# Substitutions in a minibinder against ribonuclease VapC

The target, ribonuclease VapC from a Poribacteria bacterium: MIVVDCSVLIAGLLPDEVEKQAQLLLEDLQYGKTVAVVPSLFYQEISNALLMAYRRKRINRDVLQQYLDVITILPVTVDTAAATQGSTMKRVCELAEKHGLTTYDASYLELAMRLELLLATLDADLYNVAVEIGVAYPMTTD

The starting binder, 80 residues long: SERRELVEQVAEALARLLAAIQKMAESSNGSEEARKKYKKKAKALKKLVEAFLNGDYGLSDETKAKYKEIRDNLQEIIDQ

Predicted complex (target, then binder):
């Protein structure tokens, strides 16, 4: 099980992005070799990112629909326990303040820390914090 | 524990992936390349399902039955 943010799945899907580790992780998910764990905001983020790619003409409508279908099939589990508890809000806010992150990025970090899972991200600020804390999934080449 | 609850929720995600593999198998027209592809996916997913069953998560009997059902359906696909 691995925490995965939107940036990784976008890089793995879009043809004009060449990110080896993101492509390998997307393939592992598609084959059921691992499961992604995400905060509840994940589906809003990924759908918005794909829609923006379509609006900016990086992909056409048929490809947009194909990618939405792929995301639906992937073995993704939302952490629903956190979504229903106000104490998660306090932890996320504290992490965001401490590390200079948005609360959106800190939600992924909090999830990885609490469940003792690695976090895969291509966001440089979030990745650097994940490395500092010791929860980073290796997303860089040697 | 939180990991036990997470593993119980994961069964739904794995069931969706099983359904996708079953759909690939149903839409195959006997192509050997297509059969190799969906069997490879079924073998990989079965390996993950077995890892959850063999792990010490303290899963409920209901959740174990769901994982076993997924495993058995994957085996049927592999044996085709």
């Amino acid at each position: 099980m691995i925490v995965v943010d939107c940036s990784v799945l976008i890089a793995g899907l879009l043809p004009d992005e060449v990110e080896k580790q993101a492509q390998l992780l997307l393939e592992d998910l598609q084959y059921g070799k691992t499961v992604a764990v995400v905060p509840s905001l994940f589906y809003q983020e990924i759908s918005n990112a794909l829609l923006m790619a379509y609006r900016r003409k990086r992909i056409n409508r048929d490809v947009l629909q194909q990618y939405l279908d792929v995301i639906t099939i992937l073995p993704v589990t939302v952490d629903t326990a956190a979504a229903t508890q106000g104490s998660t809000m306090k932890r996320v806010c504290e992490l965001a303040e401490k590390h200079g992150l948005t609360t959106y990025d800190a939600s992924y970090l909090e999830l990885a820390m609490r469940l003792e899972l690695l976090l895969a991200t291509l966001d440089a600020d979030l990745y650097n914090v994940a490395v500092e804390i010791g929860v980073a999934y290796p997303m860089t080449t040697d | 524990s939180e990991r036990r609850e997470l593993v119980e929720q994961v069964a739904e995600a794995l069931a969706r992936l099983l359904a996708a593999i079953q759909k690939m198998a149903e839409s195959s027209n006997g192509s050997e390349e297509a059969r190799k592809k969906y069997k490879k996916k079924a073998k990989a997913l079965k390996k993950l399902v077995e890892a959850f069953l063999n792990g010490d998560y303290g899963l409920s009997d209901e959740t174990k039955a769901k994982y076993k059902e997924i495993r058995d359906n994957l085996q049927e696909i592999i044996d085709q």

The site is largely hydrophobic. Binder helix 1 runs past the target's Leu115, Val37, Val35 and the stretch from Ile73 to Thr80, while helix 2 faces target residues Gln30 to Thr34. Both reach the target's Met1.

All structures here are predicted, and each effect comes from comparing computed interface scores, not from measurement. Each candidate is made from, and judged against, the template: the best design so far. Substituted residues are always the binder's, and the partners they touch are the target's.

## Phe44

What does phenylalanine in place of Ala44, which rests against the target's Tyr31 and Lys33, do?

The candidate is superior by the score and becomes the template. The ring keeps both partners, while binder Glu2 loses touch with Leu115. Extra buried surface may help, but the contacts alone do not explain the gain.

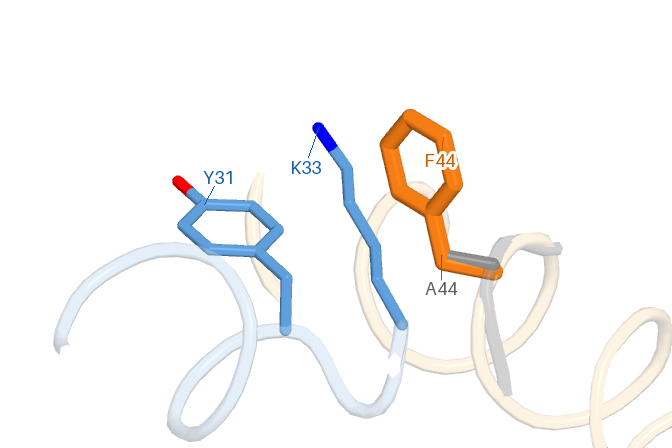
Phenylalanine in place of Ala44 beside Tyr31 and Lys33, with the old side chain gray, the new one orange and target residues blue. Dashes in these pictures mark polar contacts in a single prediction; only those that persist from model to model count as bonds in the text.

## Phe6, Leu10, Val44 and Met45

What follows from phenylalanine in place of Leu6, leucine of Val10, valine of Phe44 and methionine of Leu45? Leu6 touches Met1 and Val37, Val10 touches Val35 and Thr77, Phe44 meets Tyr31 and Lys33, and Leu45 grazes Tyr31 and Gly32.

This candidate is far inferior by the score and cannot be placed reliably. Crowding along helix 1 is possible, though no substitution is isolated.

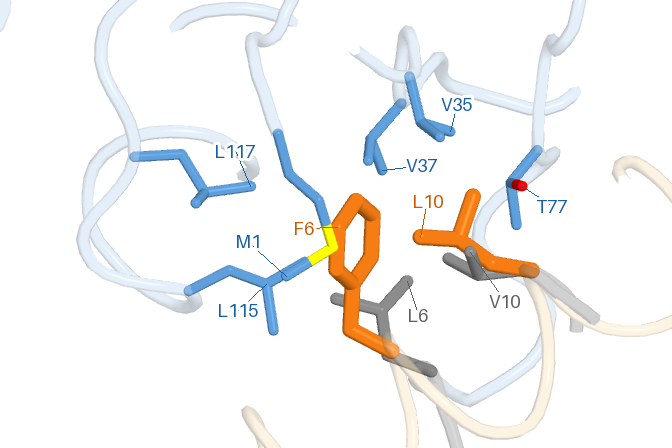
Phe6 and Leu10, overlaid on the template's pose, near target Met1, Val35, Val37 and Thr77.

## Met6, Gln16, Leu44 and Ile45

How about methionine in place of Leu6, glutamine of Arg16, leucine of Phe44 and isoleucine of Leu45? Arg16 hydrogen-bonds to the target's Val76 backbone, and the others sit as just described.

By the score, the result is far inferior. Its position on the target is uncertain, so contacts cannot identify the cause.

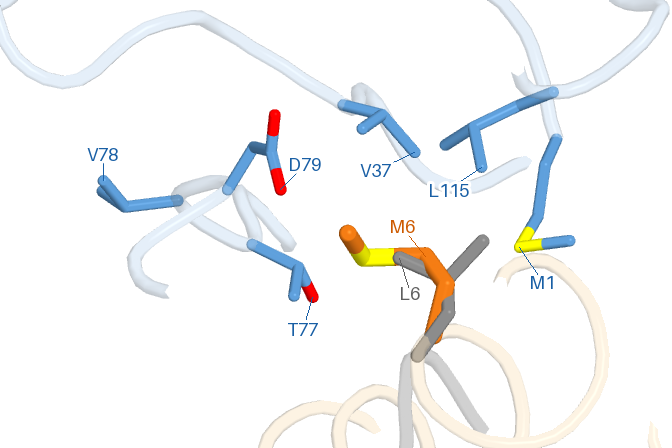
Methionine in place of Leu6, near target Met1, Val37 and Val78.

## Lys2, Tyr13, Met37 and Ser41

What comes of lysine in place of Glu2, tyrosine of Ala13, methionine of Lys37 and serine of Lys41? Glu2 forms a salt bridge with Arg114, and Ala13 lies against Pro75. Lys37 skims Tyr31, while Lys41 leans on it and hydrogen-bonds to the Gln30 backbone.

The combination is far inferior, with no dependable docking. Charge reversal beside Arg114 and bulk beside Pro75 are both plausible causes.

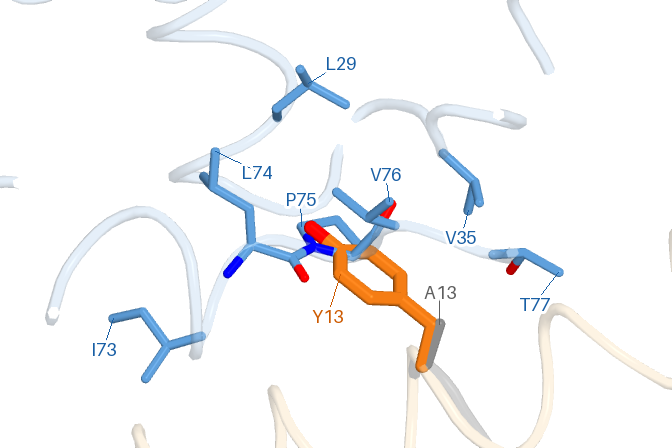
Tyr13, overlaid on the template's pose, near target Leu74, Pro75 and Val76.

## Phe17 and Ser48

What happens with phenylalanine in place of Leu17, which touches Pro75, and serine in place of Leu48, which touches Lys33 and Thr34?

The pair is inferior by the score. Phe17 reaches Gln30, Tyr31, Gly32, Leu74 and Pro75, and Ser48 hydrogen-bonds to the Gly32 backbone. These additions may not repay the loss of Leu48's nonpolar surface, or the ring may fit awkwardly.

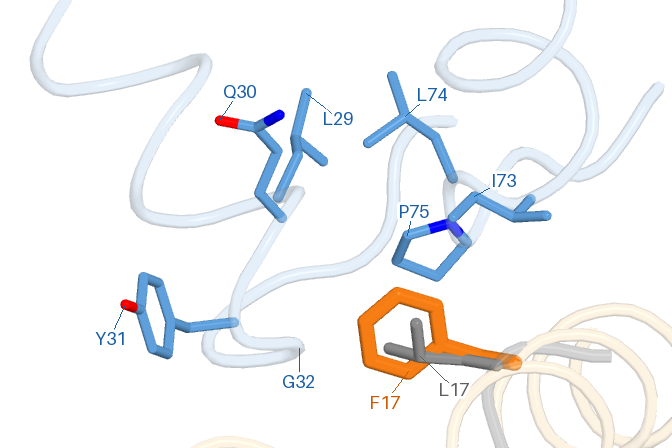
Phenylalanine in place of Leu17, near target Gln30, Tyr31, Gly32, Leu74 and Pro75.

## Phe13

How does phenylalanine in place of Ala13, the neighbor of the target's Pro75, fare alone?

It is far inferior by the score, and the predicted arrangement becomes unreliable. The helix probably lies too close to Pro75 to admit a ring, which would also fit the result with tyrosine.

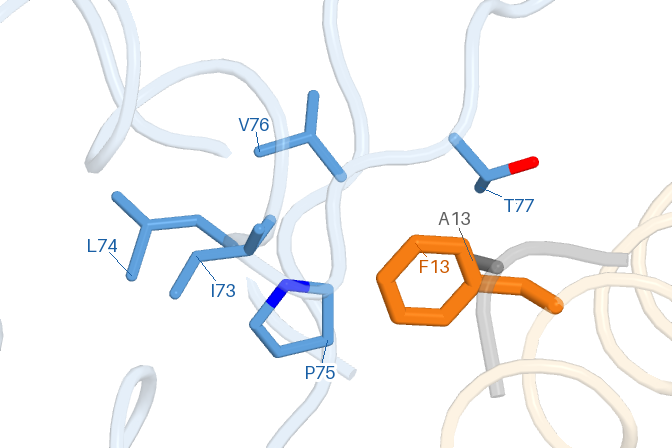
Phenylalanine in place of Ala13, near target Leu74, Pro75 and Val76.

## Lys14 and Tyr44

What is the effect of lysine in place of Leu14, which brushes Val35 and Pro75, with tyrosine in place of Phe44, beside Tyr31 and Lys33?

The candidate proves far inferior and finds no convincing position. A charge near two nonpolar target residues could be costly, although tyrosine may contribute.

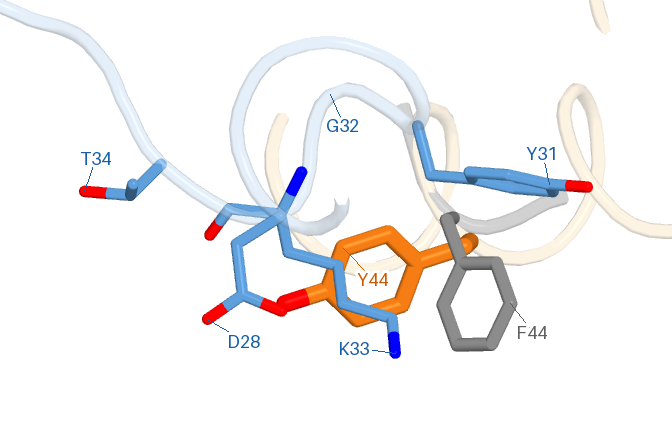
Tyr44, overlaid on the template's pose, near target Tyr31, Gly32 and Lys33.

## Val37, Gly40, Tyr44 and Trp52

How does helix 2 respond to valine in place of Lys37, glycine of Lys40, tyrosine of Phe44 and tryptophan of Phe52? The first three contact Tyr31, Lys37 only faintly. Phe44 also meets Lys33, and Phe52 touches Met1.

The score marks this set as far inferior, and its placement is doubtful. Glycine may loosen the helix, or the larger aromatics may not fit.

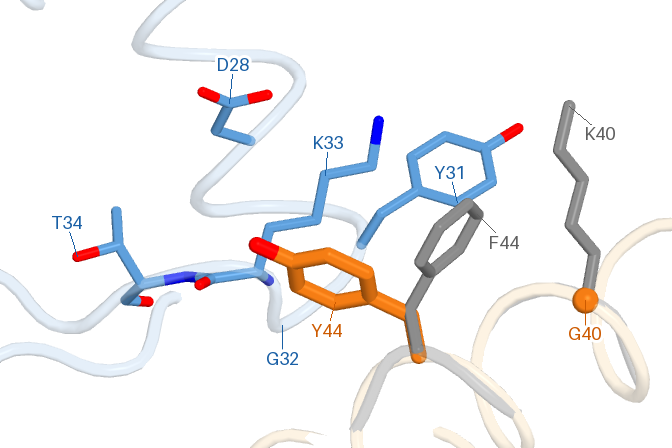
Tyr44 and Gly40, overlaid on the template's pose, near target Asp28, Tyr31 and Lys33.

## Ala40

What does alanine in place of Lys40, which lies along the target's Tyr31, change?

The two designs are about level by the score, so the template stays. Alanine hardly reaches Tyr31, and binder Lys41 loses its hydrogen bond to Gln30, suggesting that neither interaction matters much.

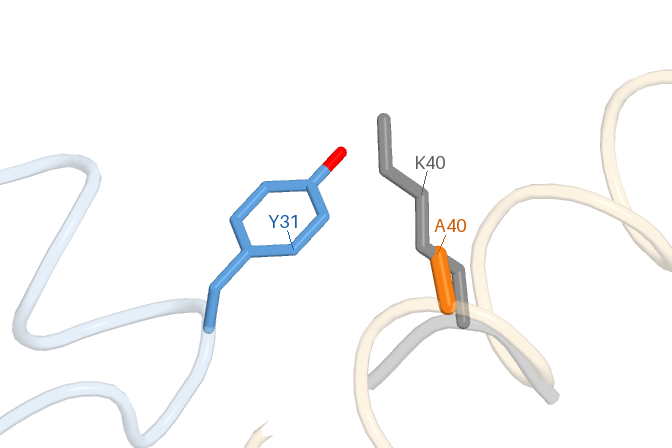
Alanine in place of Lys40, beside target Tyr31.

## Asp2 and Ser44

What results from aspartate in place of Glu2, the salt-bridge partner of Arg114, and serine in place of Phe44, against Tyr31 and Lys33?

This pair is superior by the score and becomes the template. Asp2 keeps the salt bridge and touches Leu115, while Ser44 retains only Tyr31. Binder Leu48 gains Gly32, and Lys41 loses its bond to Gln30. Shorter side chains may let the helices settle differently. Neither earns separate credit, but position 44 evidently needs no ring.

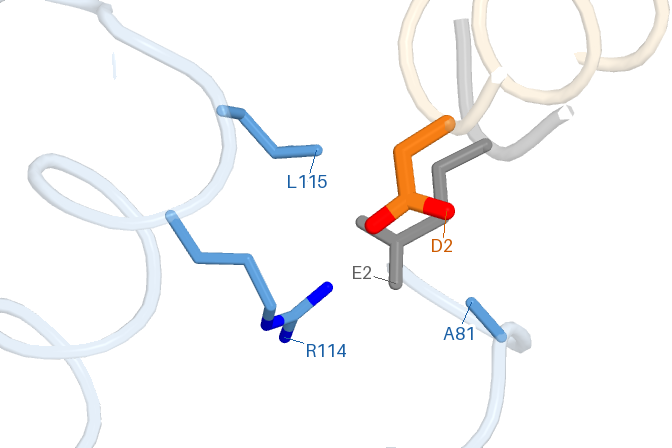
Aspartate in place of Glu2, near target Arg114 and Leu115.

## Ile3, Met6, Ala10 and Gln45

What about isoleucine in place of Arg3, methionine of Leu6, alanine of Val10 and glutamine of Leu45? Arg3 hydrogen-bonds to the backbone of Leu115 and Glu116. Leu6 touches Met1 and Val37, Val10 touches Val35, and Leu45 grazes Tyr31 and Gly32.

The candidate is superior by the score, and all four substitutions carry forward. Ile3 meets Leu117, Met6 adds Val78, and Ala10 keeps Val35. Gln45 rests on Gly32 and forms a backbone-to-backbone hydrogen bond with Tyr31.

Elsewhere in the binder, Gln9 gains Thr77 and a hydrogen bond to the Val78 backbone, Leu14 settles onto Val35, and Arg16 loses its bond to Val76. A closer fit to the nonpolar surface seems likely, with the credit undivided.

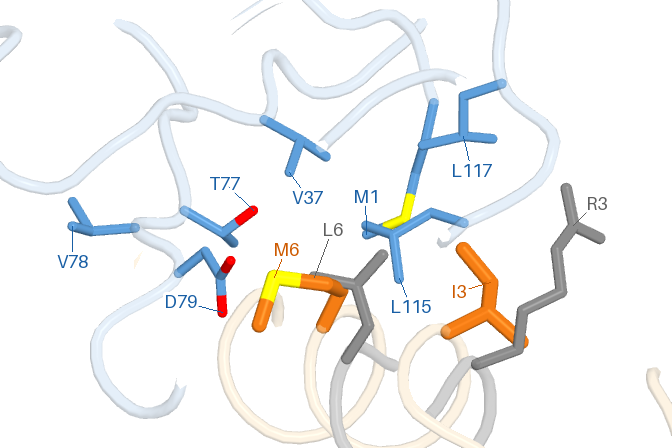
Met6 and Ile3, near target Met1, Val37, Val78 and Leu117.

## Met2, His6, Val20 and Ser48

What follows from methionine in place of Asp2, histidine of Met6, valine of Ala20 and serine of Leu48? Asp2 now only skims Leu115. Met6 touches Met1, Val37 and Val78, Ala20 touches Ile73, and Leu48 covers Gly32 and Thr34.

By the score, this set is inferior. Met2 and Val20 keep their predecessors' partners, His6 trades Val78 for Thr77, Asp79 and Leu115, and Ser48 again hydrogen-bonds to the Gly32 backbone. Polar side chains at two hydrophobic contacts may explain the decline.

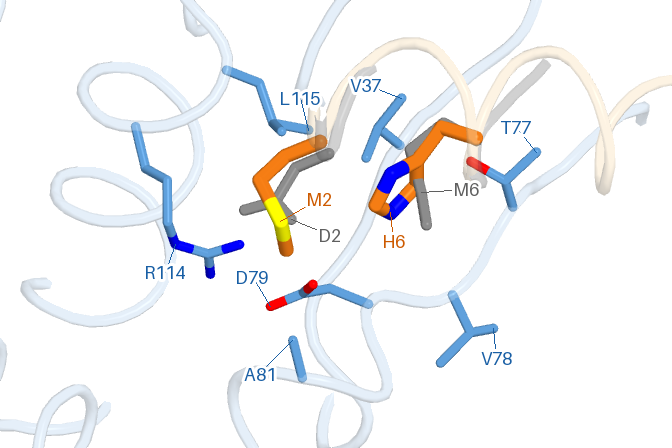
His6 and Met2, near target Val37, Thr77, Asp79 and Leu115.

## Leu3 and Phe37

How does the binder take leucine in place of Ile3, which touches Leu117, and phenylalanine in place of Lys37, at the fringe of Tyr31?

It comes out far inferior by the score. Both new residues keep the same contacts, which leaves the drop unexplained.

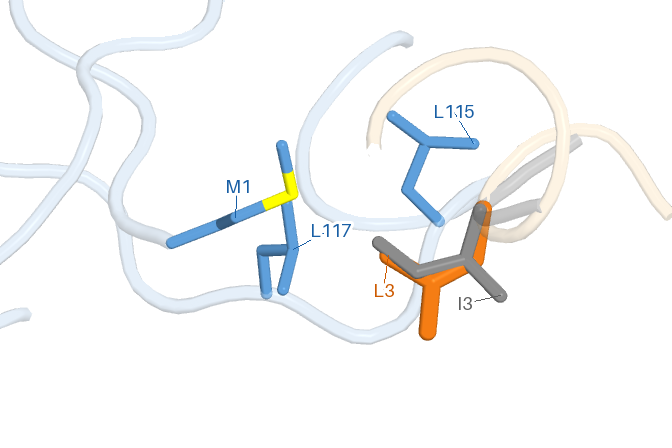
Leucine in place of Ile3, near target Met1, Leu115 and Leu117.

## Ala14

What does alanine in place of Leu14, now seated on the target's Val35 and Pro75, do?

The candidate is far inferior and has no trustworthy placement. Leucine probably fills a hydrophobic space that alanine leaves empty and lysine suits poorly. It may also support the binder's fold.

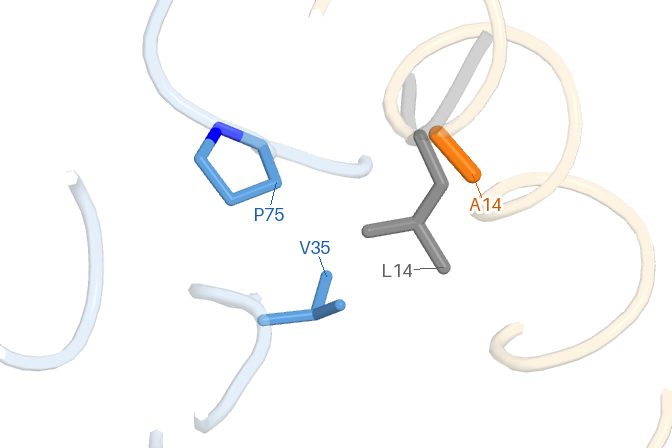
Ala14, overlaid on the template's pose, near target Val35 and Pro75.

## Leu10, Tyr13, Gln16 and Met17

What comes of leucine in place of Ala10, tyrosine of Ala13, glutamine of Arg16 and methionine of Leu17? Ala10 touches Val35, Ala13 and Leu17 touch Pro75, and Arg16 brushes Thr72, Leu74 and Val76.

The outcome is far inferior by the score, with the docking in doubt. Given the result with Phe13, the ring at 13 could be enough to account for it.

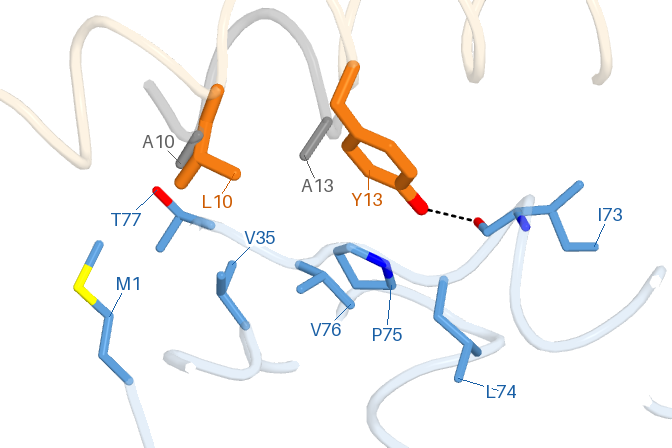
Leu10 and Tyr13, near target Val35, Pro75 and Thr77.

## Ile17

How does isoleucine in place of Leu17, against the target's Pro75, compare?

Its score is far inferior. Ile17 keeps Pro75 and adds Tyr31, and binder Met6 gains Thr77. However, binder Val7, Ala20 and Ser44 lose Met1, Ile73 and Tyr31, respectively. Branching nearer the backbone may shift the whole binder.

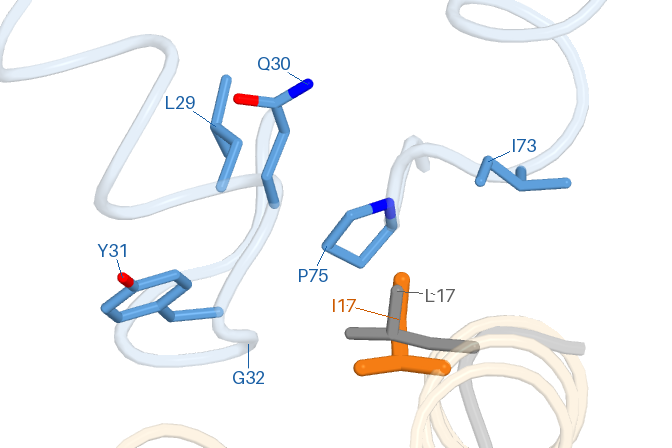
Isoleucine in place of Leu17, near target Tyr31 and Pro75.

## Arg45

What happens with arginine in place of Gln45, which touches Gly32 and shares a backbone hydrogen bond with Tyr31?

The candidate is far inferior by the score. Arg45 keeps Gly32 but bonds to the Gln30 backbone instead, while binder Leu14 loses Val35 and Ala20 loses Ile73. The longer, charged side chain may nudge the binder out of position.

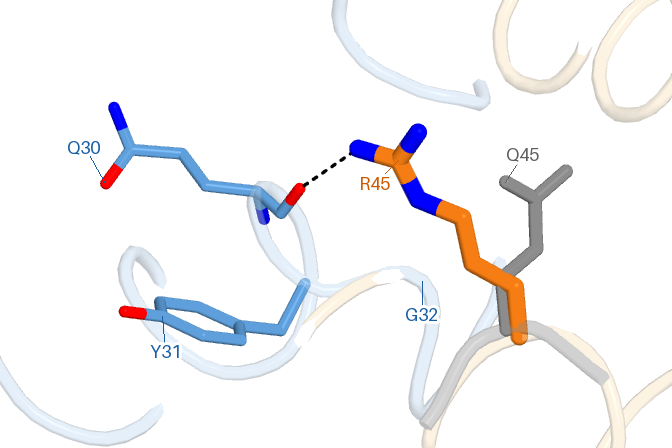
Arginine in place of Gln45, near target Gln30, Tyr31 and Gly32.

## What this target wants from a binder

The best design carries Asp2, Ile3, Met6, Ala10, Ser44 and Gln45. It is far superior to the start by the score, and its interface is predicted with confidence.

Its sequence: SDIREMVEQAAEALARLLAAIQKMAESSNGSEEARKKYKKKAKSQKKLVEAFLNGDYGLSDETKAKYKEIRDNLQEIIDQ

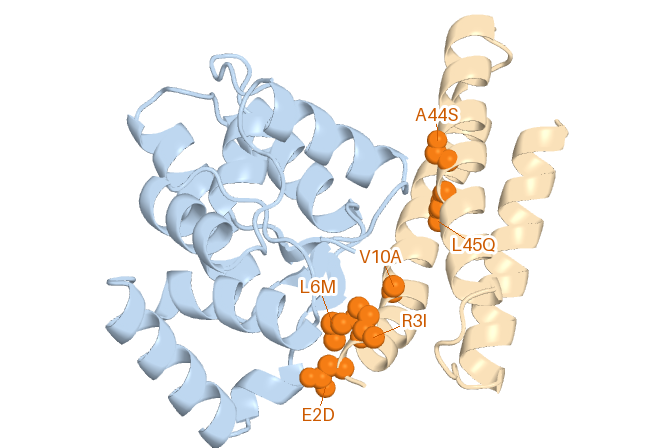
The final complex, with the target pale blue, the binder pale orange and side chains that differ from the start as orange spheres.

On helix 1, the predictions favor a small Ala13 between Leu14 and Leu17, all against the target's Pro75, with Leu14 also covering Val35. Single substitutions support these three choices. Evidence from combined substitutions favors nonpolar Ile3, Met6 and Ala10, facing the target's Leu117, Val37 and Val35, respectively. Binder Gln9 supplies a hydrogen bond to the target's Val78 backbone.

On helix 2, they favor Gln45 beside the target's Tyr31 and Gly32 and, less certainly, hydrophobic Leu48 over Gly32 and Thr34. Position 44 can be small, and position 40 tolerates alanine.

The predictions disfavor a ring at 13, alanine at 14, isoleucine at 17 and arginine at 45. Both candidates with serine at 48 are also inferior, despite its new hydrogen bond. Side-chain fit appears to matter more here than gaining extra partners.